Redesigning a minibinder against a PemK/MazF family toxin

The starting design is a 92-residue minibinder that rests its third helix, the following loop and its fourth helix against a type II toxin-antitoxin system PemK/MazF family toxin from Phascolarctobacterium. All structures and binding changes here are computational predictions, not observations.

Target sequence: MVIKKWQIYTLNLNPVIGSEQSGTRPAIVVSSNSVNHLHQVTILPITSVKTVNPTIYPNEVYLPKEASHLSKDSIVLAHQIRTIDKRRLMTFVGTLTDEKLTAQITEAIAYQLGE

Starting design: MSIEELYEEFYKLAEELGVDVDEFGLRRLRLSSRELRRMIFFLKQAKWNRENGVKVKYPADVFWDDFLEKAKKRNKKYAKKLLKQIKKALNQ

Computed backbone of the complex, before any changes:
Amino acid sequence: MVIKKWQIYTLNLNPVIGSEQSGTRPAIVVSSNSVNHLHQVTILPITSVKTVNPTIYPNEVYLPKEASHLSKDSIVLAHQIRTIDKRRLMTFVGTLTDEKLTAQITEAIAYQLGE
Amino acid sequence: MSIEELYEEFYKLAEELGVDVDEFGLRRLRLSSRELRRMIFFLKQAKWNRENGVKVKYPADVFWDDFLEKAKKRNKKYAKKLLKQIKKALNQ
């Protein structure tokens, strides 16, 4: 399976330890394609918008469903950046191609990391 | 992108968003390229949400306090004024 930056997958969080969150959720690949051929990739989890007026922080990015191929408007969570084994990536959802959005996600990561 | 190009991008975004910016005051904040990129990022994020009709509440005080803390030490009066103008333009 060839994994590319800006691809969105469903993510398998099993198995878990203790009270850790389990199940599946969408995530976007943010690691460089120069390293995505290795065993691990870096992702940002995506959560659906739950309220009419969400608070969006500088380390989060609003992701309209039209841009993500997801069924709901969502928020990309740069504060939950993770490096995971590729085997946790399940179903390919789509690729984020909007350059304004990819730029915003890049800057949200930079904000999270104090860059 | 040069720091001059970053200032040009900031002024363009400020005009598009209706943020009243004193160019002399802004230059006296002596913002680094990193600080200016973060201001530009915030305005781009605000523009994106507005263009999508998203009714969101930015915790602007949290973001701008982290961002402008150094700028406040360099020119407290204008840093506070700029934050107020941004909040006004964004209805916060």
């Amino acid at each position: 399976m060839v994994i590319k930056k800006w691809q969105i997958y469903t993510l398998n969080l099993n198995p878990v330890i203790g009270s850790e969150q389990s199940g599946t959720r969408p995530a976007i690949v943010v690691s460089s394609n120069s390293v995505n051929h290795l065993h691990q990739v870096t992702i940002l989890p995506i959560t659906s918008v739950k309220t009419v007026n969400p608070t969006i922080y500088p380390n989060e990015v609003y992701l309209p469903k039209e841009a993500s191929h997801l069924s709901k408007d969502s928020i990309v969570l740069a504060h939950q950046i993770r490096t995971i084994d590729k085997r946790r990536l399940m179903t390919f959802v789509g690729t984020l191609t909007d350059e304004k959005l990819t730029a915003q996600i890049t800057e949200a990561i930079a904000y999270q990391l104090g860059e | 992108m040069s720091i001059e190009e970053l200032y040009e991008e900031f002024y363009k975004l400020a005009e598009e968003l209706g943020v009243d910016v004193d160019e002399f005051g802004l230059r006296r904040l002596r913002l680094s390229s990193r600080e200016l990129r973060r201001m530009i990022f915030f305005l781009k994020q605000a523009k994106w949400n507005r263009e999508n009709g998203v009714k969101v509440k930015y915790p602007a005080d949290v973001f701008w306090d982290d961002f402008l803390e150094k700028a406040k030490k360099r020119n407290k009066k204008y840093a506070k004024k700029l934050l107020k103008q941004i909040k006004k333009a964004l209805n916060q």

1. Binder Trp48 (helix 3) touches target Tyr62, Pro64, Leu101 and Gln104, and Phe63 (helix 4) touches target Pro58. How do W48Y and F63W affect binding strength? Predicted strength increases greatly, making this variant the working design. Tyr48 hydrogen-bonds to target Asp98, and Trp63 to the backbone of target Ile56. Either new bond could contribute.

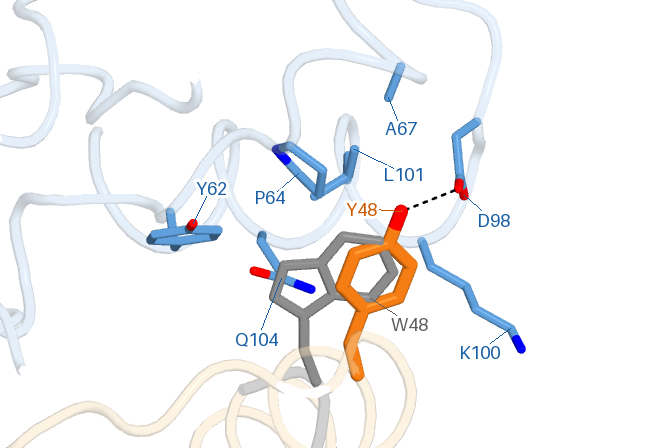
W48Y, old side chain gray and new orange, with target residues including Tyr62, Asp98 and Leu101 in blue. Dashes in these pictures mark polar contacts in a single prediction; the text follows the consensus of the predictions, so the two can differ.

2. Glu51, in helix 3, grazes target Lys100. What does E51W do to affinity? It lowers predicted affinity sharply. The tryptophan finds no steady partner, and binder Arg34 loses its hydrogen bonds to the target's tail. Removing a negative charge near the lysine may contribute.

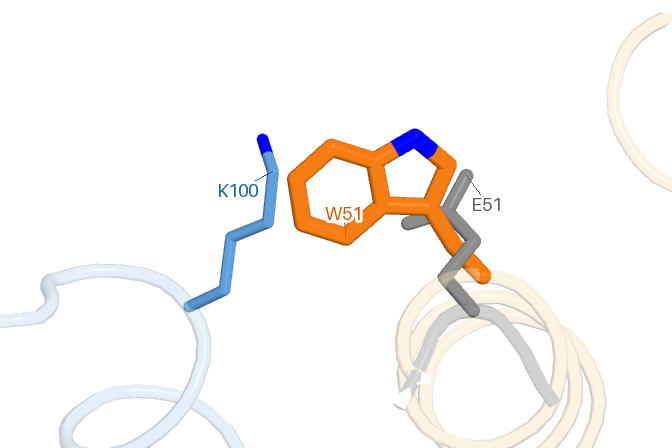
E51W beside target Lys100.

3. Loop residue Lys55 brushes target Val52, Asn53 and Pro54. How well does the binder hold after K55P? Less well, the prediction says. Proline makes only faint contact, and packing on target Tyr57 and Pro58 thins. Its rigidity may not suit the loop as it stands.

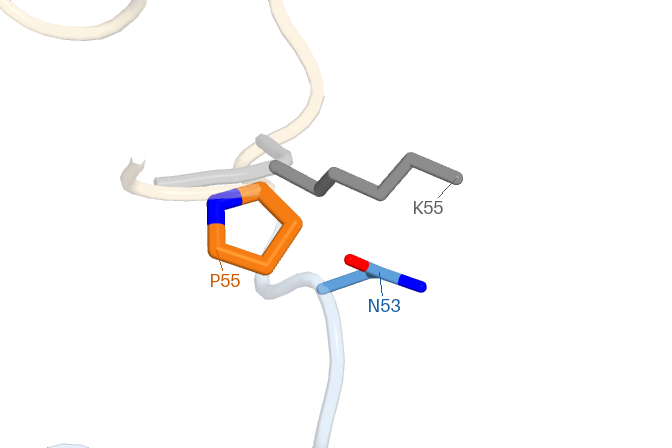
K55P beside target Asn53.

4. Arg34 (helix 3) bonds to the target backbone at Gly114 and Glu115, Lys57 (loop) does so at Pro54 and Ile56, and Val54 (loop) touches target Tyr62. Do R34Y, V54Y and K57N keep, gain or lose binding? They are expected to keep it, and are not adopted. Tyr34 loses the hydrogen bonds, perhaps offset by Tyr54 reaching target Pro64 and Asn57 bonding to target Thr55.

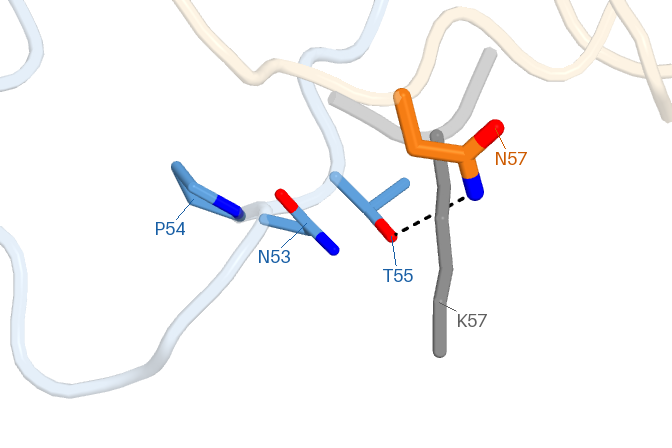
K57N with target Asn53, Pro54 and Thr55.

5. Tyr48 bonds to target Asp98 and lies against Pro64, Lys100 and Leu101. What is the impact of Y48N? Predicted binding strength decreases greatly. Asparagine only skims target Lys100 and Gln104, and is probably too short to replace the ring and hydroxyl.

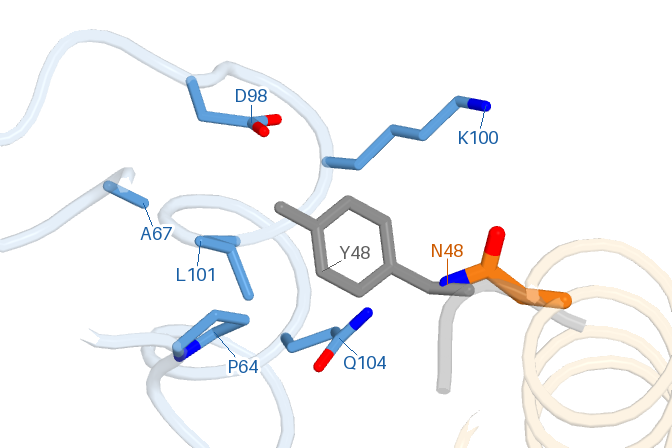
Y48N with target Pro64, Asp98, Lys100 and Leu101.

6. Gln45, in helix 3, rests on target Gln104. What does Q45W do to affinity? It is predicted to lower it. Tryptophan reaches target Ile56, Tyr57, Pro58 and the Glu60 backbone, but the binder shifts and Tyr48 loses its bond to target Asp98. The bulky ring may force that move.

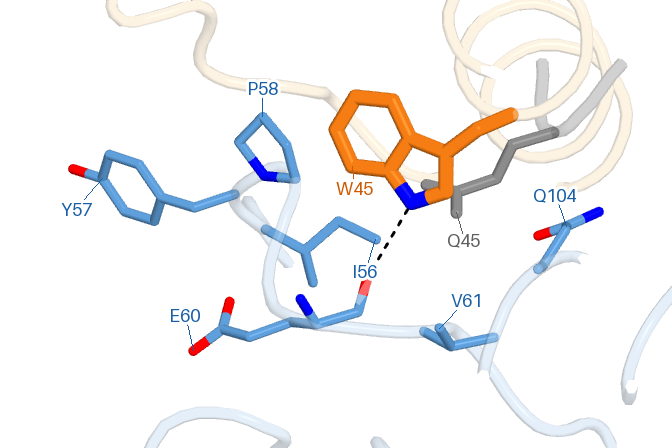
Q45W with target Ile56, Tyr57, Pro58 and Glu60.

7. Phe41 (helix 3) touches target Glu107, Gln45 touches target Gln104, and Val56 (loop) touches target Pro54, Ile56 and Tyr62. How well does the F41W, Q45R, V56A variant bind? Better, by prediction, so it becomes the working design. Trp41 extends to target Ala110, Arg45 hydrogen-bonds to target Glu60 and Gln104, and Ala56 keeps only light contacts. The longer helix side chains plausibly help, though no replacement is tested alone.

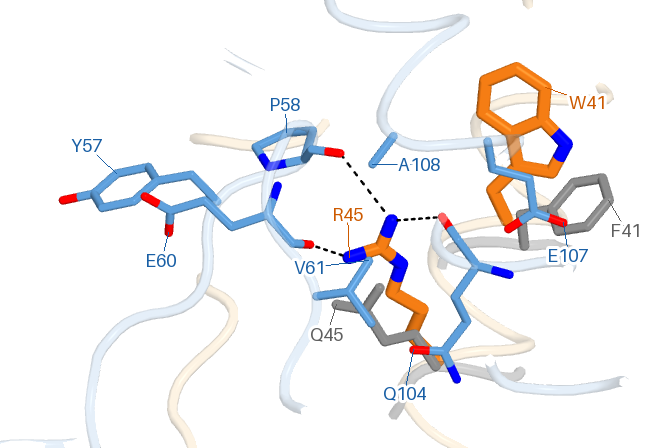
Q45R and F41W with target Glu60, Gln104 and Glu107.

8. Arg38 (helix 3) contacts target Tyr111 and Glu115, Tyr48 bonds to target Asp98, Glu51 now forms a salt bridge with target Lys100, and Lys55 grazes target Asn53 and Pro54. Is binding kept, gained or lost with R38K, Y48H, E51M and K55M? A large loss is expected, and the binder cannot be placed reliably. Removing both the tyrosine and the salt bridge may be responsible.

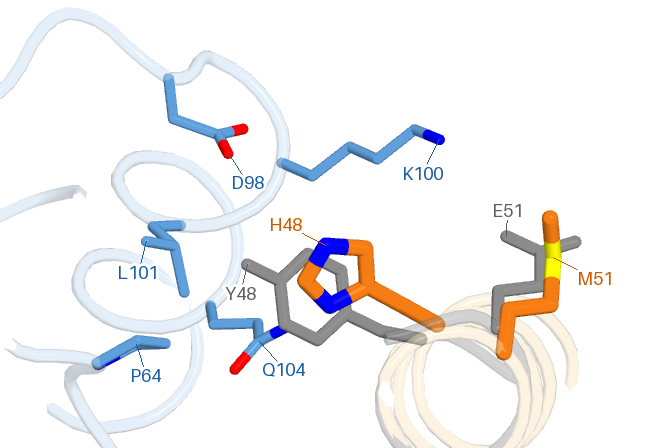
Y48H and E51M with target Asp98, Lys100 and Leu101.

9. Val62, in helix 4, leans on target Tyr57. How does V62D affect binding strength? Computed strength decreases. The contact persists, but a carboxylate is probably a poorer partner for an aromatic ring than nonpolar valine.

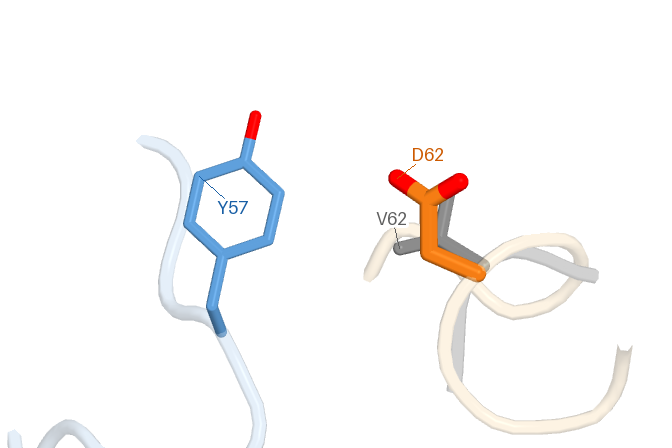
V62D beside target Tyr57.

10. Trp41 covers target Glu107 and Ala110, while Ala56 skims target Asn53, Pro54, Ile56 and Tyr62. What do W41Y and A56L do to affinity? They lower modelled affinity greatly. Tyr41 misses target Ala110, Leu56 presses on target Ile56, Tyr57 and Pro58, and the binder shifts, losing bonds to target Asp98 and Pro54. Leucine may crowd the loop.

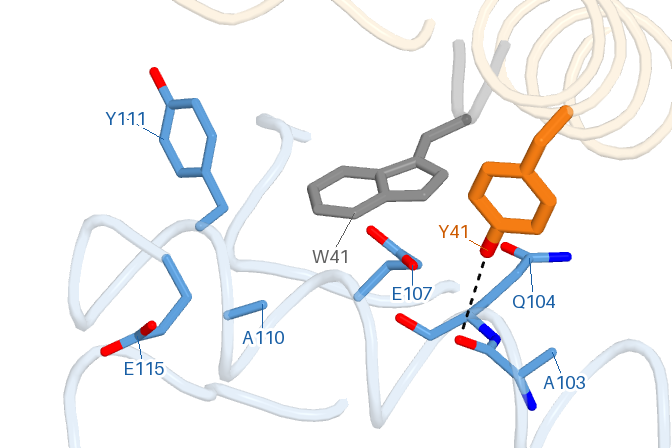
W41Y with target Glu107 and Ala110.

11. Arg45 bonds to target Glu60 and Gln104, Tyr48 to target Asp98, and Glu51 pairs with target Lys100. How well does the binder hold after R45M, Y48R and E51K? Far less well in the prediction, with no dependable pose. Methionine cannot supply arginine's hydrogen bonds, and the new positive charges may repel the target lysine.

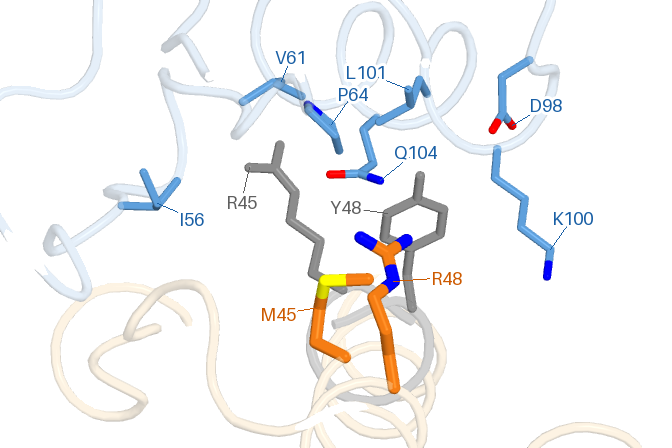
R45M and Y48R with target Asp98, Lys100 and Gln104.

12. Val54 sits against target Tyr62. Does V54I keep, gain or lose binding? It is expected to keep it, and the working design stays. Isoleucine meets the same ring, its extra carbon apparently adding little.

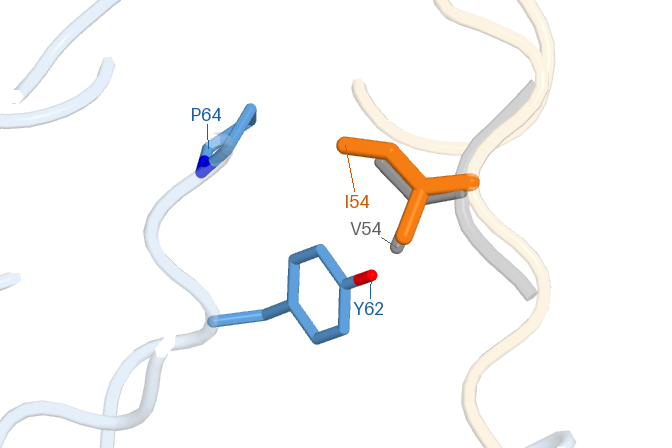
V54I with target Tyr62 and Pro64.

13. Lys55 still only brushes target Asn53 and Pro54. What is the impact of K55P on the present working design? Predicted binding strength increases, and the replacement is carried forward. Pro55 now lies against target Tyr62, and Ala56 settles onto target Ile56 and Tyr62. The reversal from variant 3 may reflect the smaller neighbour at binder position 56, although positions 41 and 45 have also changed.

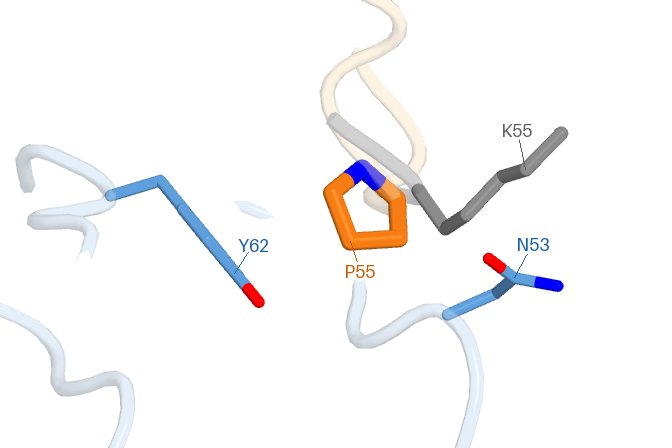
K55P with target Asn53 and Tyr62.

14. Arg38 contacts target Tyr111 and Glu115, Lys57 meets target Asn53, Pro54 and Ile56, and Val62 touches target Tyr57. What do R38H, K57R and V62D do to affinity? They lower predicted affinity steeply. His38 and Arg57 retain most contacts, but Asp62 nearly leaves the tyrosine and Trp63 loses its bond to target Ile56. Given variant 9, aspartate probably bears some blame.

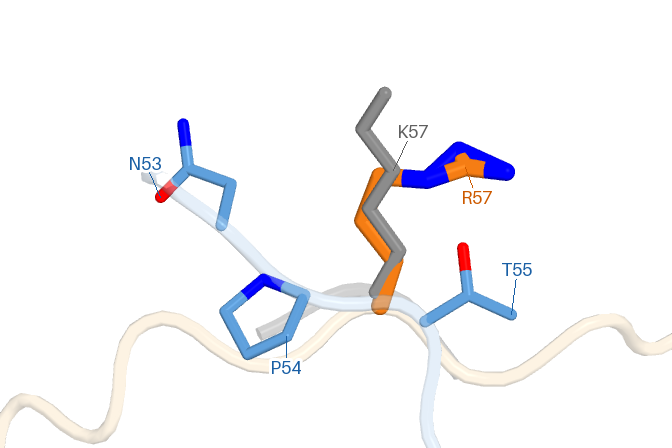
K57R with target Asn53, Pro54 and Thr55.

15. In the loop, Val54 touches target Tyr62, Lys57 meets target Asn53, Pro54 and Ile56, and Tyr58 touches target Ile56; Trp64 (helix 4) has no steady target partner. How well does the V54L, K57R, Y58I, W64F variant bind? Better, as computed, and it becomes the working design. Leu54 moves to target Pro64 and Arg57 adds a hydrogen bond to target Thr55, while Ile58 makes scant contact and Phe64 nothing steady. The first two may explain the gain, but neither is isolated.

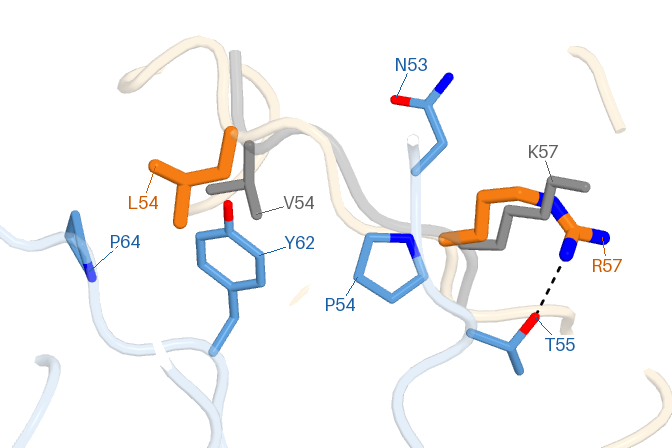
K57R and V54L with target Thr55, Tyr62 and Pro64.

16. Tyr48 bonds to target Asp98, Leu54 touches target Pro64, and Arg57 runs along target Asn53 to Ile56. Do Y48R, L54M and R57L keep, gain or lose binding? A heavy loss is predicted, without a trustworthy pose. Losing Tyr48 is a likely cause, given variant 5.

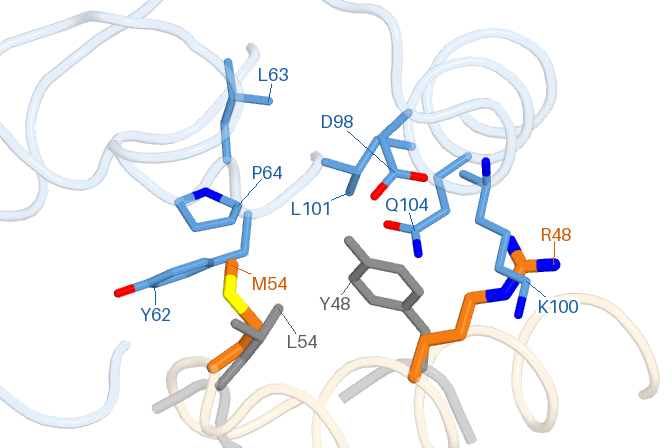
Y48R and L54M, laid onto the earlier design's pose, with target Pro64, Asp98 and Lys100.

17. Arg38 contacts target Tyr111 and Glu115, Arg45 bonds to target Glu60 and Gln104, and Ala56 touches target Tyr62. How do R38Q, R45K and A56Y affect binding strength? Modelled strength decreases greatly. Lys45 keeps its bonds and Tyr56 adds contacts, but Gln38 nearly lets go and Tyr48 loses its bond to target Asp98. Shortening position 38 and crowding position 56 may both cost.

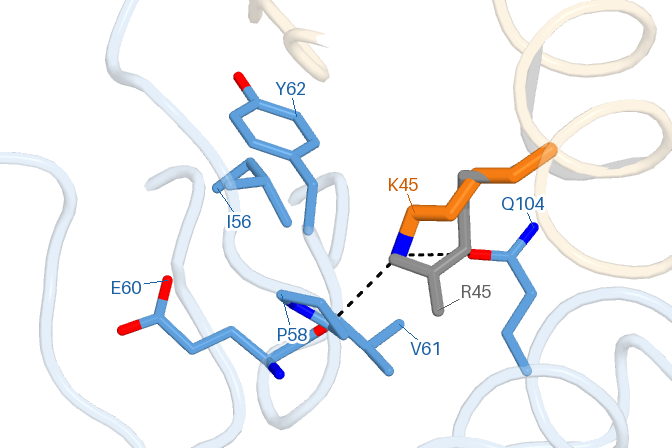
R45K with target Glu60 and Gln104.

18. Arg34 touches target Glu115, Tyr48 meets target Asp98, Lys100 and Leu101, and Pro55 rests on target Tyr62. What do R34Q, Y48R and P55N do to affinity? They lower predicted affinity sharply, leaving the placement uncertain. Flexible, charged arginine again seems a poor substitute for the tyrosine ring.

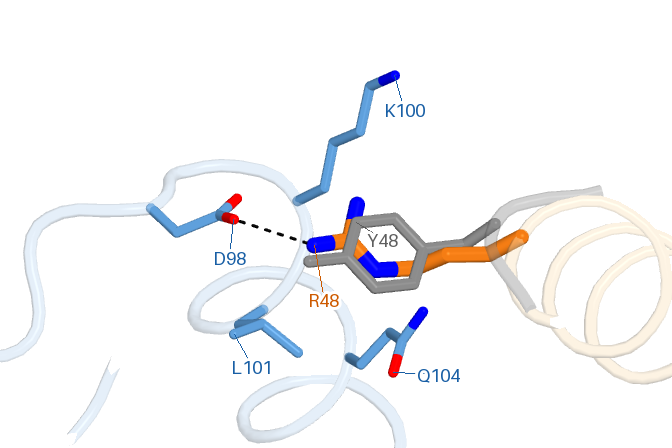
Y48R with target Asp98, Lys100 and Leu101.

19. Arg34 lies against target Glu115. How well does the binder hold after R34Y alone? About as well, by prediction, so the working design stays. Tyr34 covers target Gly114 and Glu115, and binder Lys44 gains a salt bridge to target Glu107, perhaps balancing the lost bond from Arg38 to target Glu115.

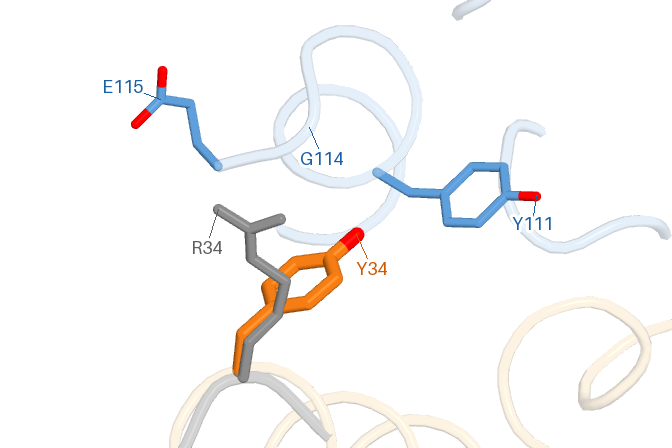
R34Y with target Tyr111, Gly114 and Glu115.

The best design overall is variant 15, which also carries the replacements of variants 1, 7 and 13. It is predicted to bind far better than the start, with a confidently modelled interface.

Final design: MSIEELYEEFYKLAEELGVDVDEFGLRRLRLSSRELRRMIWFLKRAKYNRENGLPARIPADVWFDDFLEKAKKRNKKYAKKLLKQIKKALNQ

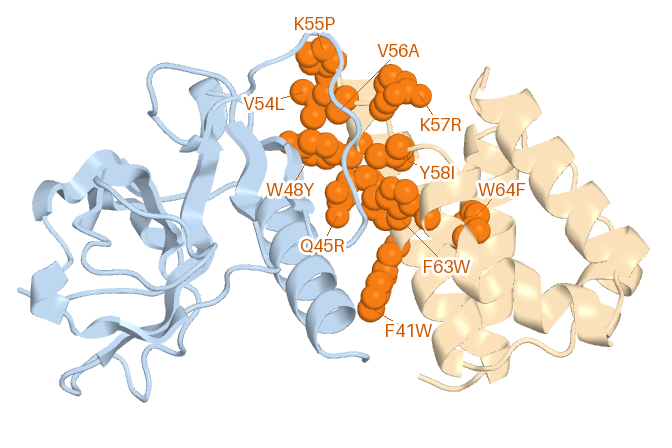
The final complex, target pale blue and binder pale orange, with side chains that differ from the start as orange spheres.

The predictions favor a binder whose third helix presents Tyr48, its ring against target Lys100 and Leu101 and its hydroxyl toward Asp98. Every variant that replaces this tyrosine fares far worse. Along that helix they favor a broad tryptophan at 41, a long hydrogen-bond donor such as arginine at 45, glutamate at 51 near target Lys100, and arginine at 38 beside target Tyr111. Position 34 accepts arginine or tyrosine.

In the binder's loop they favor a hydrophobic residue at 54, proline at 55 paired with alanine at 56, and backbone hydrogen bonds from position 57 to target Pro54 and Ile56. In helix 4 they favor nonpolar Val62 and hydrogen-bonding Trp63. Several of these preferences rest on grouped replacements. The predictions disfavor aspartate at 62, tryptophan at 45 or 51, and probably bulky residues at 56: added contacts count for little when they come with the loss of established hydrogen bonds.